Editing an antibody Fv against a bacterial EndoU nuclease domain

The target is an EndoU nuclease domain-containing protein from Lachnospiraceae bacteria, and the sequence used here may be just one domain of it.

Target sequence: MLETSYGKSTLNSLKNTENFTDSAIEHIFEGQVNARGKAVGYHYKGIEGTSGNVIPGTESSVNNIGVYKAQVEVNGIPKTANGGFSTFYSKNLSPQQVVDAINEAYSNCELKLGTRNTYQGVANNGMKIDMFLDQSGKIISAFPEE

Starting heavy and light variable domains: VH: EVQLVESGGGLVQPGGSLRLSCAASGFTFSDYHMSWVRQAPGKGLEWVSVISNDGRTLYADSVKGRFTISRHNSKNTLYLQMNSLRAEDTAVYYCARLQLPDEVWGQGTTVTVSS VL: DIVMTQSPSFLSASVGDRVTITCRASQGIDDQLAWYQQKPGKAPKLLIYAASYLASGVPSRFSGSGSGTEFTLTISSLQPEDFATYYCQQDGGNRFFTFGQGTKLEIK

Predicted starting complex, target first:
Amino acid sequence: MLETSYGKSTLNSLKNTENFTDSAIEHIFEGQVNARGKAVGYHYKGIEGTSGNVIPGTESSVNNIGVYKAQVEVNGIPKTANGGFSTFYSKNLSPQQVVDAINEAYSNCELKLGTRNTYQGVANNGMKIDMFLDQSGKIISAFPEE
Amino acid sequence: EVQLVESGGGLVQPGGSLRLSCAASGFTFSDYHMSWVRQAPGKGLEWVSVISNDGRTLYADSVKGRFTISRHNSKNTLYLQMNSLRAEDTAVYYCARLQLPDEVWGQGTTVTVSS
Amino acid sequence: DIVMTQSPSFLSASVGDRVTITCRASQGIDDQLAWYQQKPGKAPKLLIYAASYLASGVPSRFSGSGSGTEFTLTISSLQPEDFATYYCQQDGGNRFFTFGQGTKLEIK
Repeated sequence: MLETSYGKSTLNSLKNTENFTDSAIEHIFEGQVNARGKAVGYHYKGIEGTSGNVIPGTESSVNNIGVYKAQVEVNGIPKTANGGFSTFYSKNLSPQQVVDAINEAYSNCELKLGTRNTYQGVANNGMKIDMFLDQSGKIISAFPEE
Repeated sequence: EVQLVESGGGLVQPGGSLRLSCAASGFTFSDYHMSWVRQAPGKGLEWVSVISNDGRTLYADSVKGRFTISRHNSKNTLYLQMNSLRAEDTAVYYCARLQLPDEVWGQGTTVTVSS
Repeated sequence: DIVMTQSPSFLSASVGDRVTITCRASQGIDDQLAWYQQKPGKAPKLLIYAASYLASGVPSRFSGSGSGTEFTLTISSLQPEDFATYYCQQDGGNRFFTFGQGTKLEIK
């Protein structure tokens, strides 16, 4: 019932984003529609006015650290990858706490075996975070593992 | 300059064995996952195996139990031990660093399995 | 296992044409898709990673798009040096790397 909600301007005040690509914050917190018109990203619910929305009634139960999944749309376009699901950071984390957790995982991340660009790290609270990195090592996307 | 150079290919009879080597230079070899990728004559690419910087391995089902990937970090060398070879193992074998920031492929070494 | 299926298998086009090659994954792979170019007798060369990011040194006439299960490689104005075989590859769906069967592009 009592869910913390943040204004969209919160994304402009996030600190410690130097490891993120220019578009990564939008990708994670708002989602994007790519050049083919497909909905991508959206991994945090709690910011008002984002392009991304959770489709009502599709949220999973949360795990022991608050991670869950839900079907999403971005600008009214349903995501089709992964059955339409995105994995979400805990509702109990502020946007800044999500960025901090991603940076914690980034500091210890290792390439997943059998992938080119999927890195996994662990935040201080034990949350596993999967990340895609660009050629300079900056975060393109970061999402929690269930 | 970053380079990978494969060696050890050749003609071998079915049931035989062969060991491929890949000499790496121009980068910190011990920091990277390394792969073998093969291409049968006139066919597409098939990933064969990967080894992590700390020695964890994965194999394609088609080679599991017959091939062993290994590395010697102080020699900057990747290996592929191929046992119980079959005609369908005939291919050019590439050593590859498929990890960003830059991909590196060797020139390939040819393995021919024929009676 | 994730199966990657390319379309078409063979394409003939003229210099200056816009060319599109499609790749479909049997399961969702988000944007974890790469495109490779391979010329006869050479190792493959990475063109695109993460579905849409251009690899270093690759001409801007190459572009990639897509997410989930359907992906495209586009060459906006075909050049003579683009004659090659093109492969898509998934690279992070918690599975082995797997390649599409290839698309051979010939210049008319």

The site centers on the target's stretch from Leu111 to Tyr119, which includes a loop carrying Arg116. It also takes in Phe132 through Gln135, Ile140 and, farther out, Arg36. Residues are numbered sequentially along each chain, not by an antibody scheme, and those labeled heavy or light belong to the binder. All structures here are modelled, so every effect on binding is a prediction and not a measurement.

Round 1 makes heavy L98P in CDR-H3, where Leu98 hydrogen bonds through its backbone to target Arg116. The edit is predicted to impair binding, and the starting design remains the running best. The variant has no reliable docked position. Proline restricts the backbone, which may not suit the loop in this sequence.

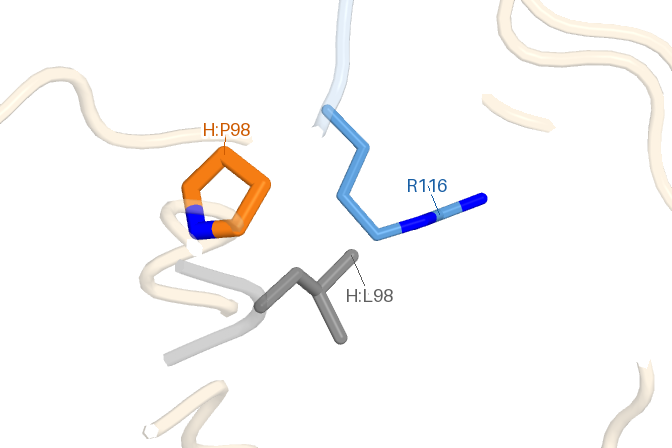
Heavy L98P beside target Arg116, with the old side chain in gray, the new one in orange and the target in blue. The close-ups each come from a single predicted structure, whose polar contacts are dashed; the text goes by what most predictions agree on, which may be fewer bonds.

Round 2 tries heavy M34I in CDR-H1. Met34 has no consistent contact with the target. Predicted binding is essentially unchanged, and the edit is not kept. Ile34 also stays clear of the target, so this exchange of hydrophobic residues probably has little bearing on the interface.

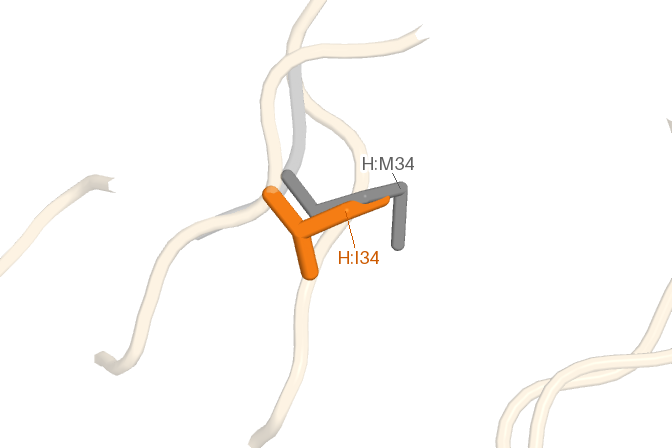
Heavy M34I, with no target residue near enough to draw.

Round 3 combines heavy L58R, heavy L98G and light Q32G. Heavy Leu58 in CDR-H2 rests against target Leu113, and heavy Leu98 has its backbone bond to Arg116. Light Gln32 in CDR-L1 hydrogen bonds to target Thr118 and lies against Phe132. The predicted effect is negative, and all three are dropped. The complex cannot be placed with confidence. A charge beside a leucine, the loss of a hydrogen-bonding side chain and looser loops could each contribute.

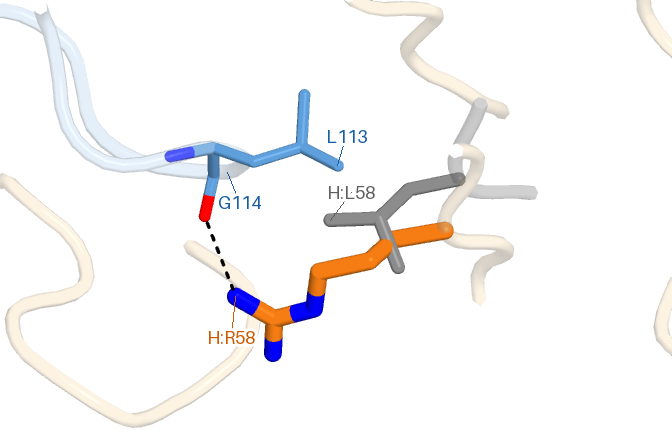
Heavy L58R with target Leu113 and Gly114.

Round 4 brings together heavy H33S, heavy S52D and light R95P. Heavy His33 in CDR-H1 sits against target Leu111 and Leu113. Heavy Ser52 only grazes Leu113, and light Arg95 only grazes Gly114. The modelled interface deteriorates, so the set is discarded. No dependable binding arrangement emerges. Serine would cover less of the leucines and aspartate would put a charge near them, but neither can be separated from the proline in CDR-L3.

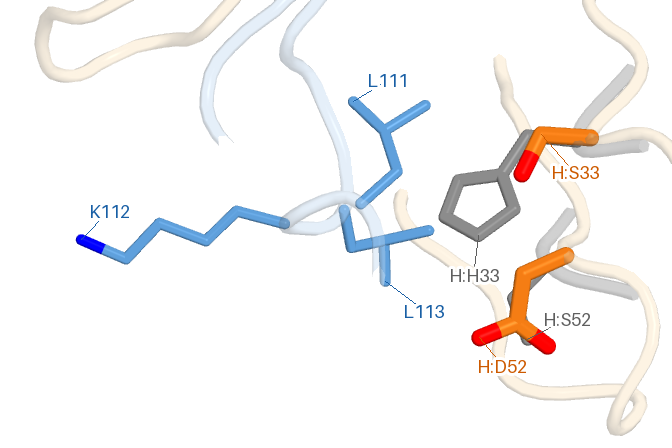
Heavy H33S and S52D, overlaid on the earlier design's pose, with target Leu111, Lys112 and Leu113.

Round 5 tests light Y49K. This framework tyrosine just brushes target Gln135. The result is a predicted loss, and tyrosine stays. The variant's placement is uncertain, and so light a starting contact explains little. The aromatic ring may support the neighboring loops in a way that a flexible, charged lysine cannot.

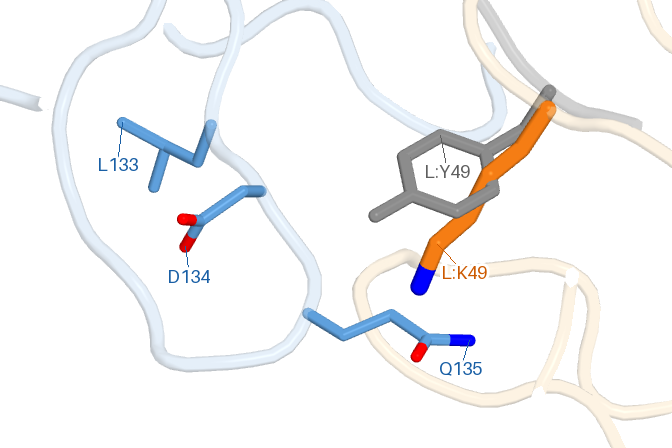
Light Y49K, overlaid on the earlier design's pose, with target Leu133, Asp134 and Gln135.

Round 6 makes heavy Q99Y, heavy D102N and light Y49V. In CDR-H3, Gln99 lies against target Leu111 and Asp102 skims Gln135, as does light Tyr49. Together the edits are predicted to impair binding, and the starting design is still the running best. Again there is no trustworthy pose. A second setback without the ring at light 49 fits a role for that tyrosine, though the heavy edits could equally be responsible.

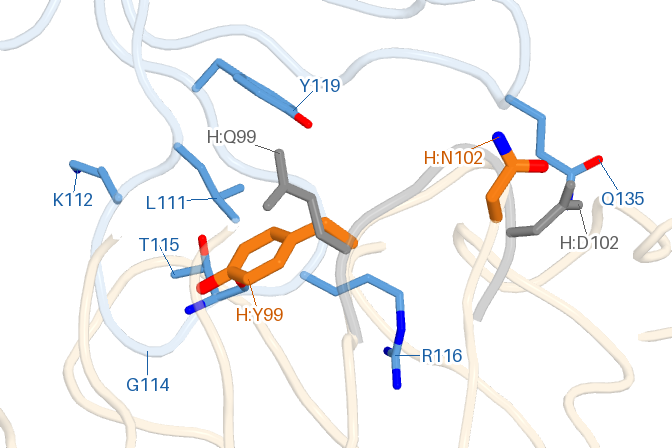
Heavy Q99Y and D102N, overlaid on the earlier design's pose, with target residues including Leu111, Arg116 and Gln135.

Round 7 tries light F96P in CDR-L3, where Phe96 makes no persistent target contact. The modelled interface improves, and this becomes the running best. Pro96 makes no lasting contact either, but light Leu46 now meets target Arg116 and light Ser56 gains a backbone hydrogen bond to Gln135. The benefit seems indirect, perhaps because proline shapes CDR-L3 and adjusts how the Fv sits.

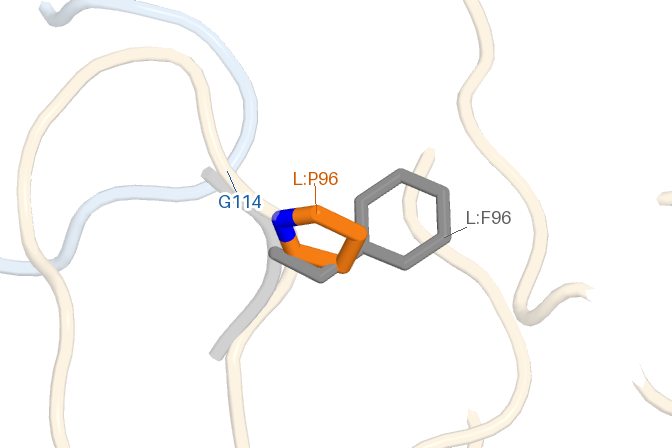
Light F96P near target Gly114.

Round 8 returns to heavy L98P, now alongside light Pro96. Heavy Leu98 has only a glancing contact with target Arg116 in this design. The predicted effect is strongly negative, and the edit is dropped. The variant lacks a convincing pose. With so little direct contact to lose, the cost more likely lies in the conformation of CDR-H3.

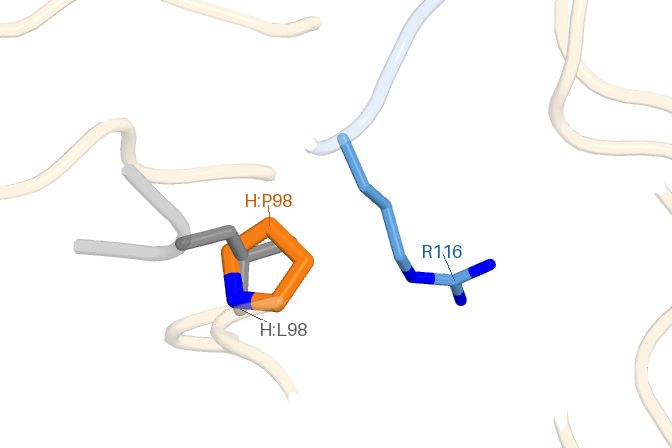
Heavy L98P and target Arg116.

Round 9 makes light D91N in CDR-L3. Asp91 lies against target Thr115 and Arg116, forming a salt bridge with the arginine and a hydrogen bond to its backbone. The edit gives a predicted loss and is not kept. Asn91 makes only faint contact with Gly114, Thr115 and Arg116. Because asparagine is about the same size but neutral, the carboxylate is probably what holds this position against the target loop.

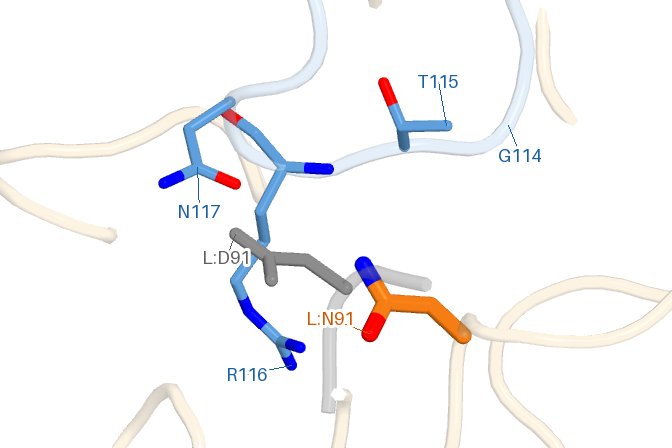
Light D91N with target Gly114, Thr115, Arg116 and Asn117.

Round 10 combines heavy L98P, heavy E103D and light D31I. Heavy Leu98 grazes target Arg116, heavy Glu103 in CDR-H3 forms a salt bridge with it, and light Asp31 in CDR-L1 rests on Phe132. The combination is predicted to improve binding, and all three edits enter the running best. Heavy Pro98 makes a backbone hydrogen bond to Arg116, presumably through its carbonyl, and the shorter Asp103 keeps the salt bridge. Light Ile31 contacts Phe132, now joined by light Asp30, while light Leu46 leaves Arg116.

Isoleucine is a natural partner for a phenyl ring, and a shorter acid might suit a loop reshaped by proline, but no single edit can be credited. Given rounds 1 and 8, Pro98 either depends on its companions or carries a cost that they outweigh.

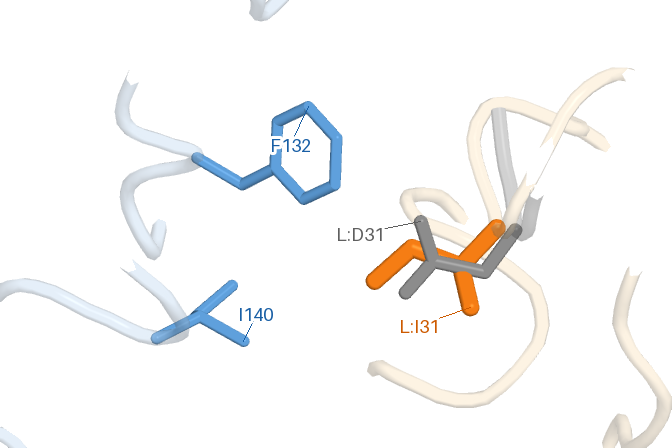
Light D31I with target Phe132 and Ile140.

Round 11 tests heavy D102E. In the running best, Asp102 hydrogen bonds to target Gln135. The outcome is a predicted gain, and the edit is carried forward. Glu102 has no stable target contact, and the backbone bond between heavy Pro98 and Arg116 also disappears. The contacts do not explain this result, but both bonds appear dispensable.

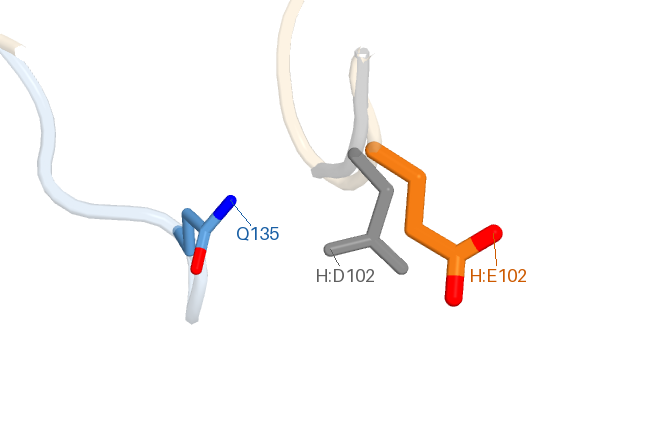
Heavy D102E near target Gln135.

Round 12 makes heavy P98V, heavy Q99Y and light Y53F. Heavy Pro98 now skims target Arg116, heavy Gln99 lies against Leu111, and light Tyr53 in CDR-L2 rests on Ile140. The modelled interface deteriorates, and the running best stands. Each replacement keeps its predecessor's partner, so the contacts offer no clear cause. Heavy Q99Y has now appeared in two unfavorable sets, though never alone.

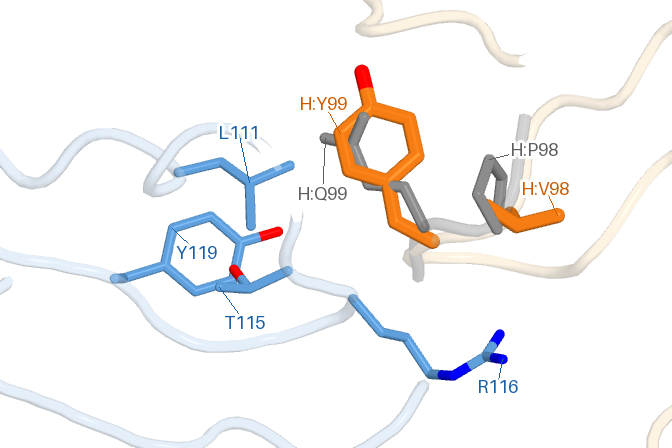
Heavy Q99Y and P98V with target Leu111, Thr115, Arg116 and Tyr119.

Round 13 tries heavy D103T, at the aspartate that forms a salt bridge with target Arg116. A large predicted loss follows, and aspartate is retained. Thr103 still hydrogen bonds to Arg116, heavy Pro98 regains its backbone bond, and heavy Leu100 settles against the arginine. Light Asp91, however, loses its bond to the Arg116 backbone. Glutamate and aspartate both pair with the arginine from heavy 103, so the negative charge probably matters more than the added neutral contacts.

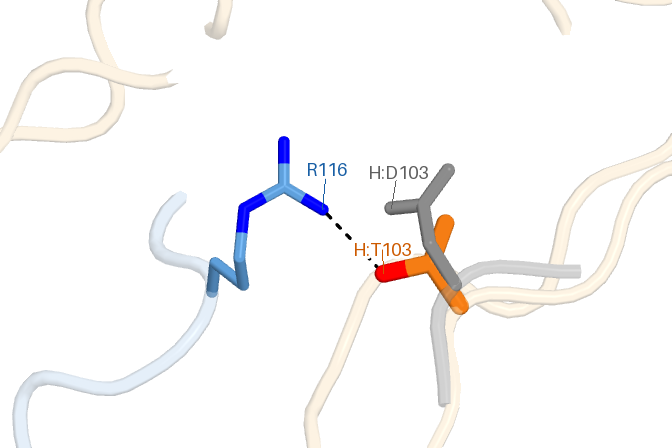
Heavy D103T with target Arg116.

Round 14 tests light D30Y in CDR-L1, where Asp30 lies against target Phe132. The edit is predicted to impair binding severely and is set aside. Tyr30 keeps Phe132 and also reaches Ala81, so lost contact does not account for the result. The ring may be too bulky here, or the aspartate's charge may help near target residues such as Lys79.

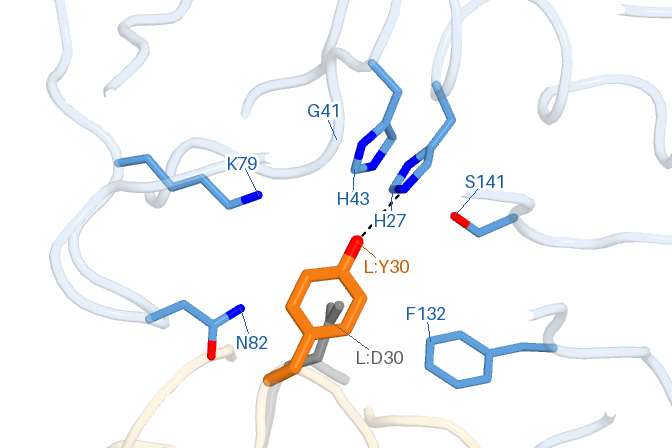
Light D30Y with target residues including His27, His43, Lys79 and Phe132.

The best design overall is the one from round 11, carrying heavy L98P, D102E and E103D with light D31I and F96P. Its predicted binding is far better than that of the start, and its modelled interface is moderately confident.

Final sequences: VH: EVQLVESGGGLVQPGGSLRLSCAASGFTFSDYHMSWVRQAPGKGLEWVSVISNDGRTLYADSVKGRFTISRHNSKNTLYLQMNSLRAEDTAVYYCARPQLPEDVWGQGTTVTVSS VL: DIVMTQSPSFLSASVGDRVTITCRASQGIDIQLAWYQQKPGKAPKLLIYAASYLASGVPSRFSGSGSGTEFTLTISSLQPEDFATYYCQQDGGNRPFTFGQGTKLEIK

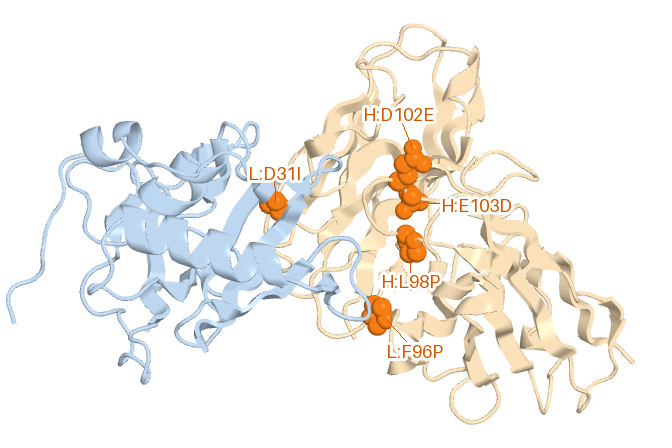
The whole final complex, with the target in pale blue, the binder in pale orange and the side chains that differ from the start as orange spheres.

The predictions favor a binder built around target Arg116. Heavy 103 supplies an acid for the salt bridge, and light Asp91 hydrogen bonds to the backbone of Arg116 and Asn117. Light Tyr36 and Gln89 add hydrogen bonds to the arginine, and light Phe97 covers Gly114 through Arg116. Proline is favored at light 96, where it ends up against Gly114.

On one flank, heavy His33, Val50, Leu58 and Gln99 cover target Leu111 and Leu113 with uncharged side chains. On the other, light Asp30, Ile31 and Gln32 surround Phe132, with Gln32 also bonding to Thr118, and light Tyr53 meets Ile140. Heavy Leu100 and light Tyr49 lie against Asp134 and Gln135. Most of these flanking residues were never changed alone, so their preferences are less certain. Heavy 102 favors glutamate over aspartate despite making no steady contact.

The predictions argue against neutral replacements for the acids at heavy 103 and light 91, against tyrosine at light 30 and against lysine at light 49. Proline at heavy 98 is supported only together with heavy Asp103 and light Ile31. Extra contacts alone are a poor guide on this target, where keeping the acids beside Arg116 appears to count for more.